# Shaping a minibinder against a DUF402 domain-containing protein

The starting design is an 83-residue minibinder that rests two strands, two helices and nearby loops against its target, a DUF402 domain-containing protein.

Target sequence: MTEIIATTDDGRFRVRLATDEHATNPRHDYDHLAHVITVDTHLGQYEPVDKDGGPLAEAWNRVSWNRWKGIETFTRWASIFHNAIVIESRPAHGPVSLWYLMREDAEDLGMLPEGYLDAERKEYEAWAEGDVYGYIVEEAVDWVRADDEGETMSTWEEVDSCWGHYGYEWATAEARRALAFYVGKRQVVAA

Starting binder: MSSPDQIYRIVIRASKGREAVSRYLSKKLALRALRKYKAEGVEVLGVGNSPEAVRRLRFLGVNADRAIEILENASDDEEDFYL

Structure prediction before any mutation:
Amino acid sequence: MTEIIATTDDGRFRVRLATDEHATNPRHDYDHLAHVITVDTHLGQYEPVDKDGGPLAEAWNRVSWNRWKGIETFTRWASIFHNAIVIESRPAHGPVSLWYLMREDAEDLGMLPEGYLDAERKEYEAWAEGDVYGYIVEEAVDWVRADDEGETMSTWEEVDSCWGHYGYEWATAEARRALAFYVGKRQVVAA
Amino acid sequence: MSSPDQIYRIVIRASKGREAVSRYLSKKLALRALRKYKAEGVEVLGVGNSPEAVRRLRFLGVNADRAIEILENASDDEEDFYL
């Protein structure tokens, strides 16, 4: 549920990761460029990724009768005739799907097609598998008792948090970047 | 895999009231996203090229309109546009 990712060298700040129990489907919340054709819902166990498969869905329907060759045929055709990149998604807990975009749609917006498409797919897969996190930055706060000057205690107090990081590796990297802001900072609060 | 132009992030209030941070985006795609969020009434909590910049914009009461203005005025040469 929660894991300490890093602590500053002076021991005064740390960041921990916690599972985001209320994460939502990124296809519903975020702007996106990728189109998704849902290939297999496992007999309806999973919802389709999107309501429709975008501009190339009809072409997929013409080849989907042969699943062993349909993906290869669609991918090659889309690449040749539409300058598209197509990648497959097969999460452990979700539908099988084809993610694609026309390269110029990404390039016209300043995105690298392959990397961007991969990022959109991984974001969804993380949500589908429950792999979503928030980071919580905490400060060690020392307390000094007013009537006992030699007695101190420390508690960890939240100073920052940000949720909705899709994917453990992504969330860990963001947590470390957030912690870096706090290097060398310290606070003491009198009781 | 990000290019040098894919350094912007947007923080929104996602469904169920949770904060959600975007993947890295180009300036153009970030602007497209912000305009879509404005049109759809999605609450924008921050925009920036670093966690520090995003946090500083929260103190200024960021919304979609302000986020768009900040990003439209950002320079590719600026290390930080929360100034």

Every structure and binding outcome described here is computed rather than measured.

The binder's strands reach target D29, Y30, W170 and E174. Its first helix lies against target D31 and a hydrophobic patch of L33, L109, M111 and Y116, while its second meets target D160, R177 and F181. Each step mutates the incumbent, the best binder so far, and is judged against it.

## Step 1: Y to H at position 24

Problem: Does binding get worse or better with Y to H at position 24?

Solution: Far worse, the prediction says. On the second strand, binder Y24 lies against target W170 and hydrogen-bonds to E174 and R177. The variant has no reliable placement, perhaps because the shorter histidine cannot span those partners. The starting design remains the incumbent.

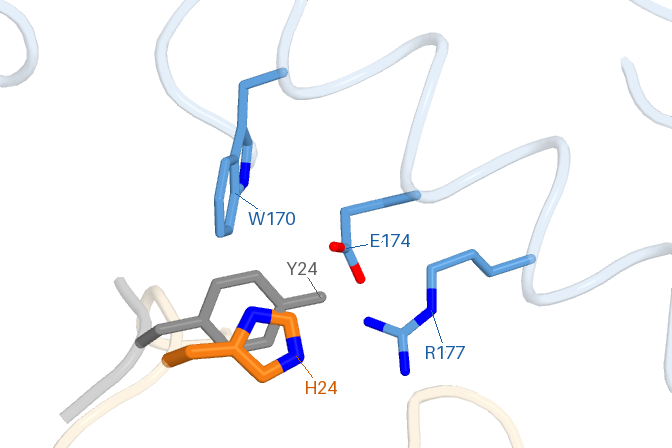
Y to H at position 24, overlaid on the incumbent's pose near target W170, E174 and R177, with the old side chain gray, the new orange and target residues blue. These views use one predicted model apiece and draw its polar contacts as dashes; the description keeps to bonds found in a majority of the models.

## Step 2: R to K at position 32

Problem: Does R to K at position 32 reduce affinity?

Solution: Yes, predicted affinity falls sharply. Binder R32, on the first helix, forms a salt bridge with target D31 and a hydrogen bond to the backbone of H32. Lysine keeps the charge, yet the pose becomes uncertain, suggesting that arginine's reach and branched hydrogen-bonding tip matter.

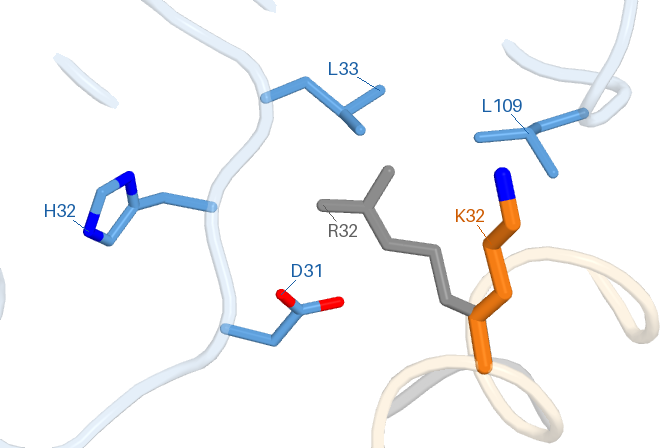
R to K at position 32, overlaid on the incumbent's pose near target D31 and H32.

## Step 3: Y to F at position 24, R to K at position 32

Problem: Do Y to F at position 24 and R to K at position 32 leave binding intact?

Solution: No, they severely impair modelled binding, and no trustworthy pose emerges. Phenylalanine lacks the hydroxyl for bonding to target E174 and R177, but the lysine is damaging alone, so the hydroxyl's worth remains unknown.

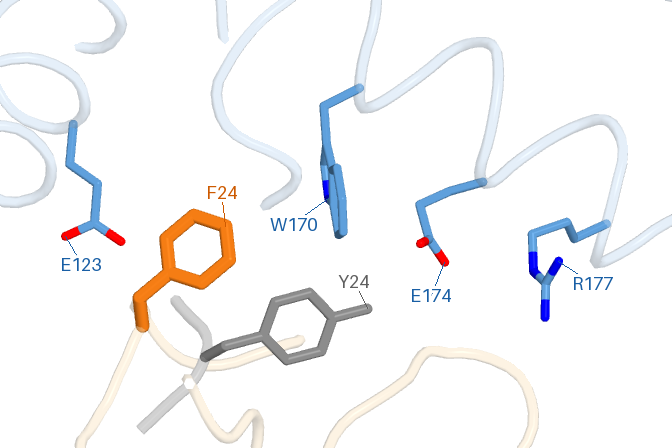
Y to F at position 24, near target W170, E174 and R177.

## Step 4: S to N at position 15

Problem: Which direction does binding move with S to N at position 15?

Solution: Downward, by prediction. Binder S15 hydrogen-bonds from a loop to target D29. The larger asparagine may fit that bond poorly, though its placement is too uncertain to tell.

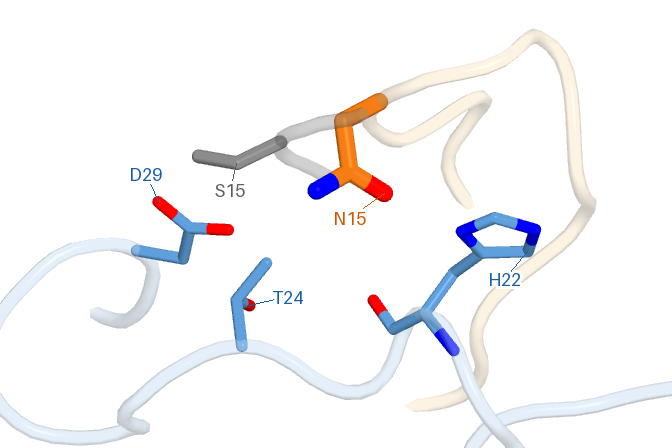
S to N at position 15, near target H22, T24 and D29.

## Step 5: R to L at position 23, Y to K at position 24

Problem: R to L at position 23 with Y to K at position 24: good idea or bad for binding?

Solution: Bad idea; predicted binding drops steeply. On the second strand, binder R23 hydrogen-bonds to target Y116, contacts E120 and pairs with E123. Leucine cannot make the polar links, and lysine removes the ring beside target W170. Either loss could explain the unresolved pose.

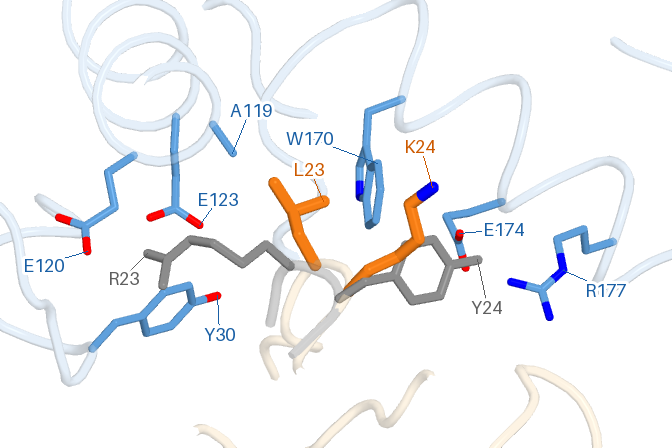
R to L at position 23 and Y to K at position 24, overlaid on the incumbent's pose near target E120, E123 and W170.

## Step 6: E to H at position 19, S to A at position 22

Problem: Is binding worse or better with E to H at position 19 and S to A at position 22?

Solution: Much worse, as computed, with no dependable pose. These second-strand residues only graze the target, at W163 and Y30 respectively, so their contacts do not explain the loss.

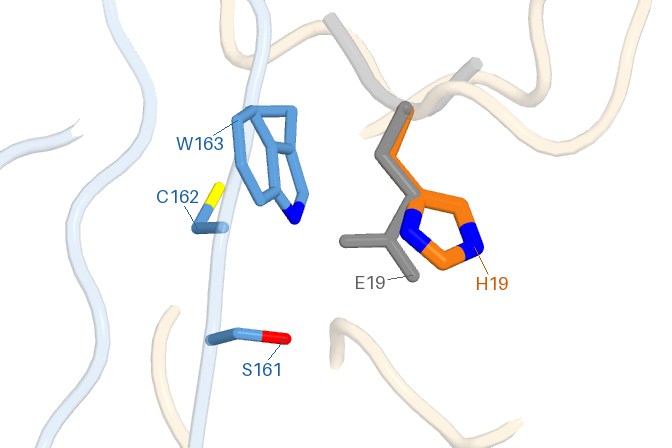
E to H at position 19, overlaid on the incumbent's pose near target S161, C162 and W163.

## Step 7: K to L at position 16, E to H at position 19

Problem: Do K to L at position 16 and E to H at position 19 reduce affinity?

Solution: Yes, expected affinity falls greatly, and the binder's placement is unclear. Its loop residue K16 merely brushes target T24. Histidine at position 19, shared with the previous step, is a suspect but is never tested alone.

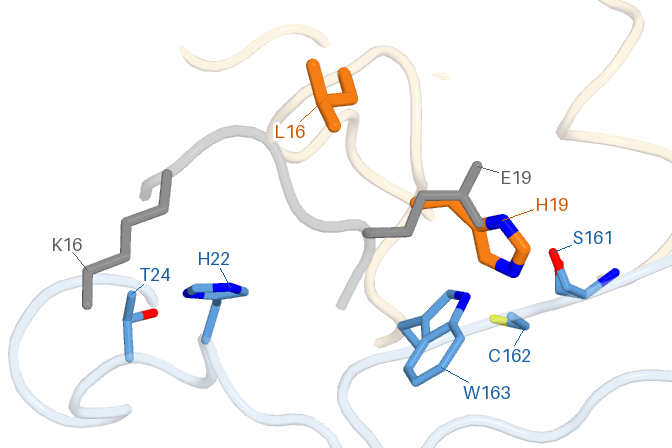
K to L at position 16 and E to H at position 19, overlaid on the incumbent's pose near target T24 and W163.

## Step 8: M to H at position 1, R to E at position 32

Problem: Does binding stay intact with M to H at position 1 and R to E at position 32?

Solution: No, predicted binding weakens, and the pose is doubtful. The binder's terminal M1 hardly meets target L112, while glutamate at position 32 could repel target D31. The contacts do not explain why this pair costs less than lysine at 32 alone.

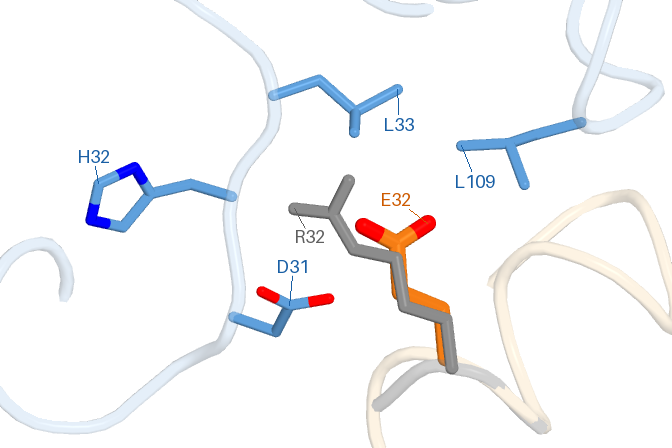
R to E at position 32, overlaid on the incumbent's pose near target D31 and H32.

## Step 9: R to L at position 55

Problem: Which way does binding move with R to L at position 55?

Solution: Strongly upward in the prediction, making this variant the incumbent. On the second helix, binder R55 contacts target F181 and forms a salt bridge with D160. Leucine gives up that bridge and nestles against target A178 and F181, a nonpolar surface that probably suits it better.

The pose also shifts. Binder I7 and R9 gain contact with target W170 as binder Y24 loses it. Binder A20 leaves target Y30, and binder R23 loses its hydrogen bond to target Y116. Part of the benefit may come from this rearrangement.

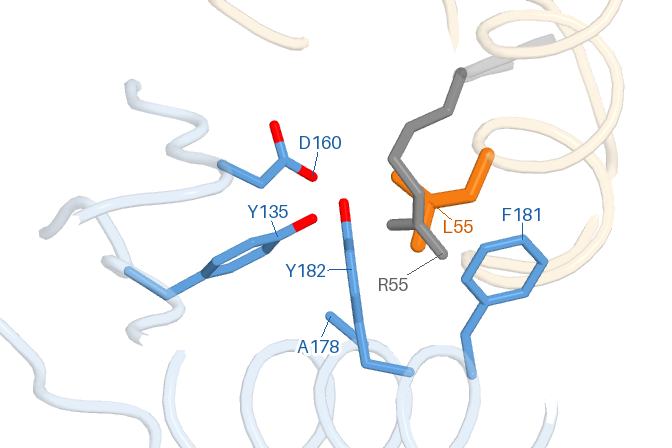
R to L at position 55, near target D160, A178 and F181.

## Step 10: E to K at position 52, V to Y at position 62

Problem: E to K at position 52 plus V to Y at position 62: good idea or bad?

Solution: Bad idea; modelled binding plunges, leaving no credible pose. Binder E52, on the second helix, forms a salt bridge with target R177, which lysine would probably repel. Binder V62 sits in a loop without lasting target contact, but its mutation may contribute too.

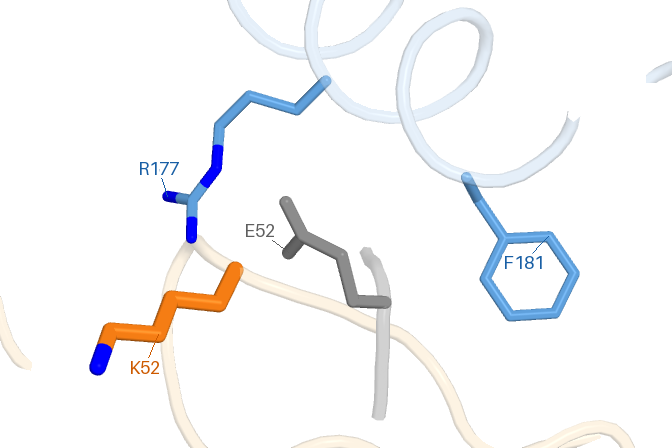
E to K at position 52, overlaid on the incumbent's pose near target R177 and F181.

## Step 11: A to Y at position 20, V to H at position 21

Problem: Does binding get worse or better with A to Y at position 20 and V to H at position 21?

Solution: Far worse, by prediction. On the second strand, binder A20 skims target C162 and W163, while binder V21 contacts target C162 and H165 and pairs backbones with W163. The variant docks differently: its Y20 meets target W143, V144, R145 and M153 and hydrogen-bonds to E151, and its H21 touches target A146 and pairs backbones with V144. The larger rings may not fit the previous site.

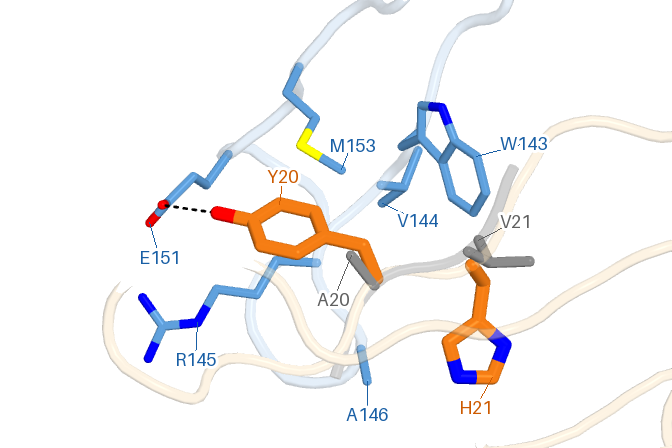
A to Y at position 20 and V to H at position 21, with the old binder overlaid on the new pose near target W143, V144 and E151.

## Step 12: Y to L at position 37

Problem: Does Y to L at position 37 reduce affinity?

Solution: Yes, computed affinity falls heavily, and the docking is unreliable. Binder Y37, on the first helix, makes only glancing contact with target Y30, too little to explain the result.

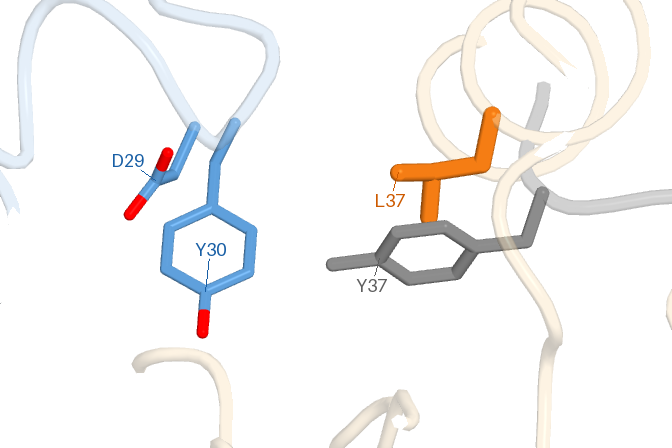
Y to L at position 37, near target D29 and Y30.

## Step 13: K to D at position 16, A to V at position 20

Problem: Do K to D at position 16 and A to V at position 20 leave binding intact?

Solution: Yes, and predicted binding improves, so both join L55 in the incumbent. Binder K16 has no stable partner, and D16 just grazes target H22. Valine turns alanine's faint contact with target W163 into proper packing. That modest hydrophobic addition plausibly helps, but neither mutation is tested separately.

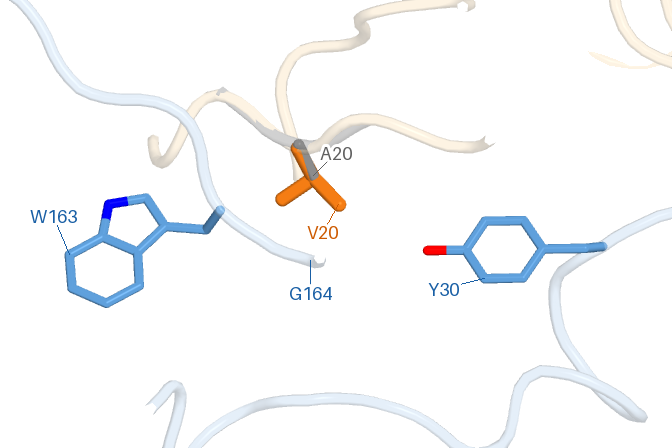
A to V at position 20, near target Y30, W163 and G164.

## Step 14: R to H at position 9

Problem: Which direction does binding take with R to H at position 9?

Solution: Steeply downward, as modelled. On the first strand, binder R9 lies against target W170 and forms a salt bridge with E174, despite the nearby positive R177. Histidine keeps the W170 contact but loses the bridge, a likely cause. Elsewhere, binder I7 and L29 lose target W170 and Y116 respectively, and binder K28 trades its salt bridge with target D108 for a hydrogen bond to that residue's backbone. New contacts from binder S26 to target L109 and M111 apparently cannot compensate.

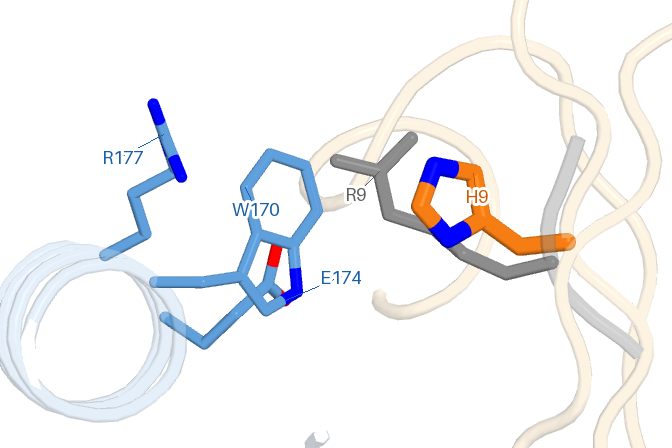
R to H at position 9, near target W170, E174 and R177.

## Step 15: L to K at position 29, F to L at position 59

Problem: L to K at position 29 with F to L at position 59: good idea or bad?

Solution: Bad idea; expected binding drops sharply, without a convincing pose. Binder L29, on the first helix, rests against target L33 and Y116, and binder F59, on the second, against target F181. Burying a charge, losing an aromatic ring, or both could be responsible.

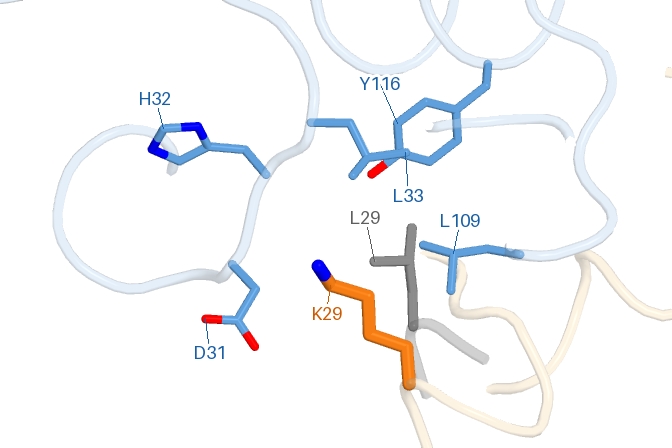
L to K at position 29, near target L33, L109 and Y116.

## What this target wants from a binder

The best-ranked design comes from step 13 and carries K to D at position 16, A to V at position 20 and R to L at position 55. Its predicted binding is far better than the starting design's, with a confidently modelled interface.

Final binder: MSSPDQIYRIVIRASDGREVVSRYLSKKLALRALRKYKAEGVEVLGVGNSPEAVLRLRFLGVNADRAIEILENASDDEEDFYL

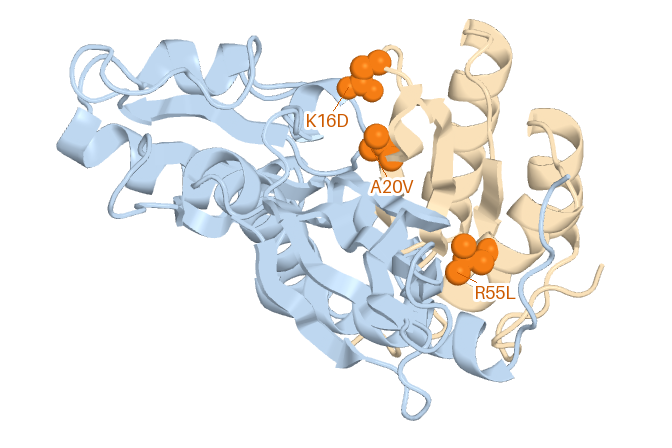
The final complex, with the target pale blue, the binder pale orange and side chains that differ from the start as orange spheres.

The predictions favor hydrophobic binder side chains at 55 and 59 against target F181, at 29 against target L33 and Y116, and compact ones at 20 and 21 along the target strand around W163. Around these they favor complementary charges: binder R9 with target E174, binder R32 with target D31, and binder E52 with target R177.

They disfavor histidine at 9, lysine at 32 and leucine at 37 and, in the starting pose, histidine at 24 and asparagine at 15. Paired mutations also caution, less conclusively, against histidine at 19, bulky rings at 20 and 21, and lysine at 29 or 52.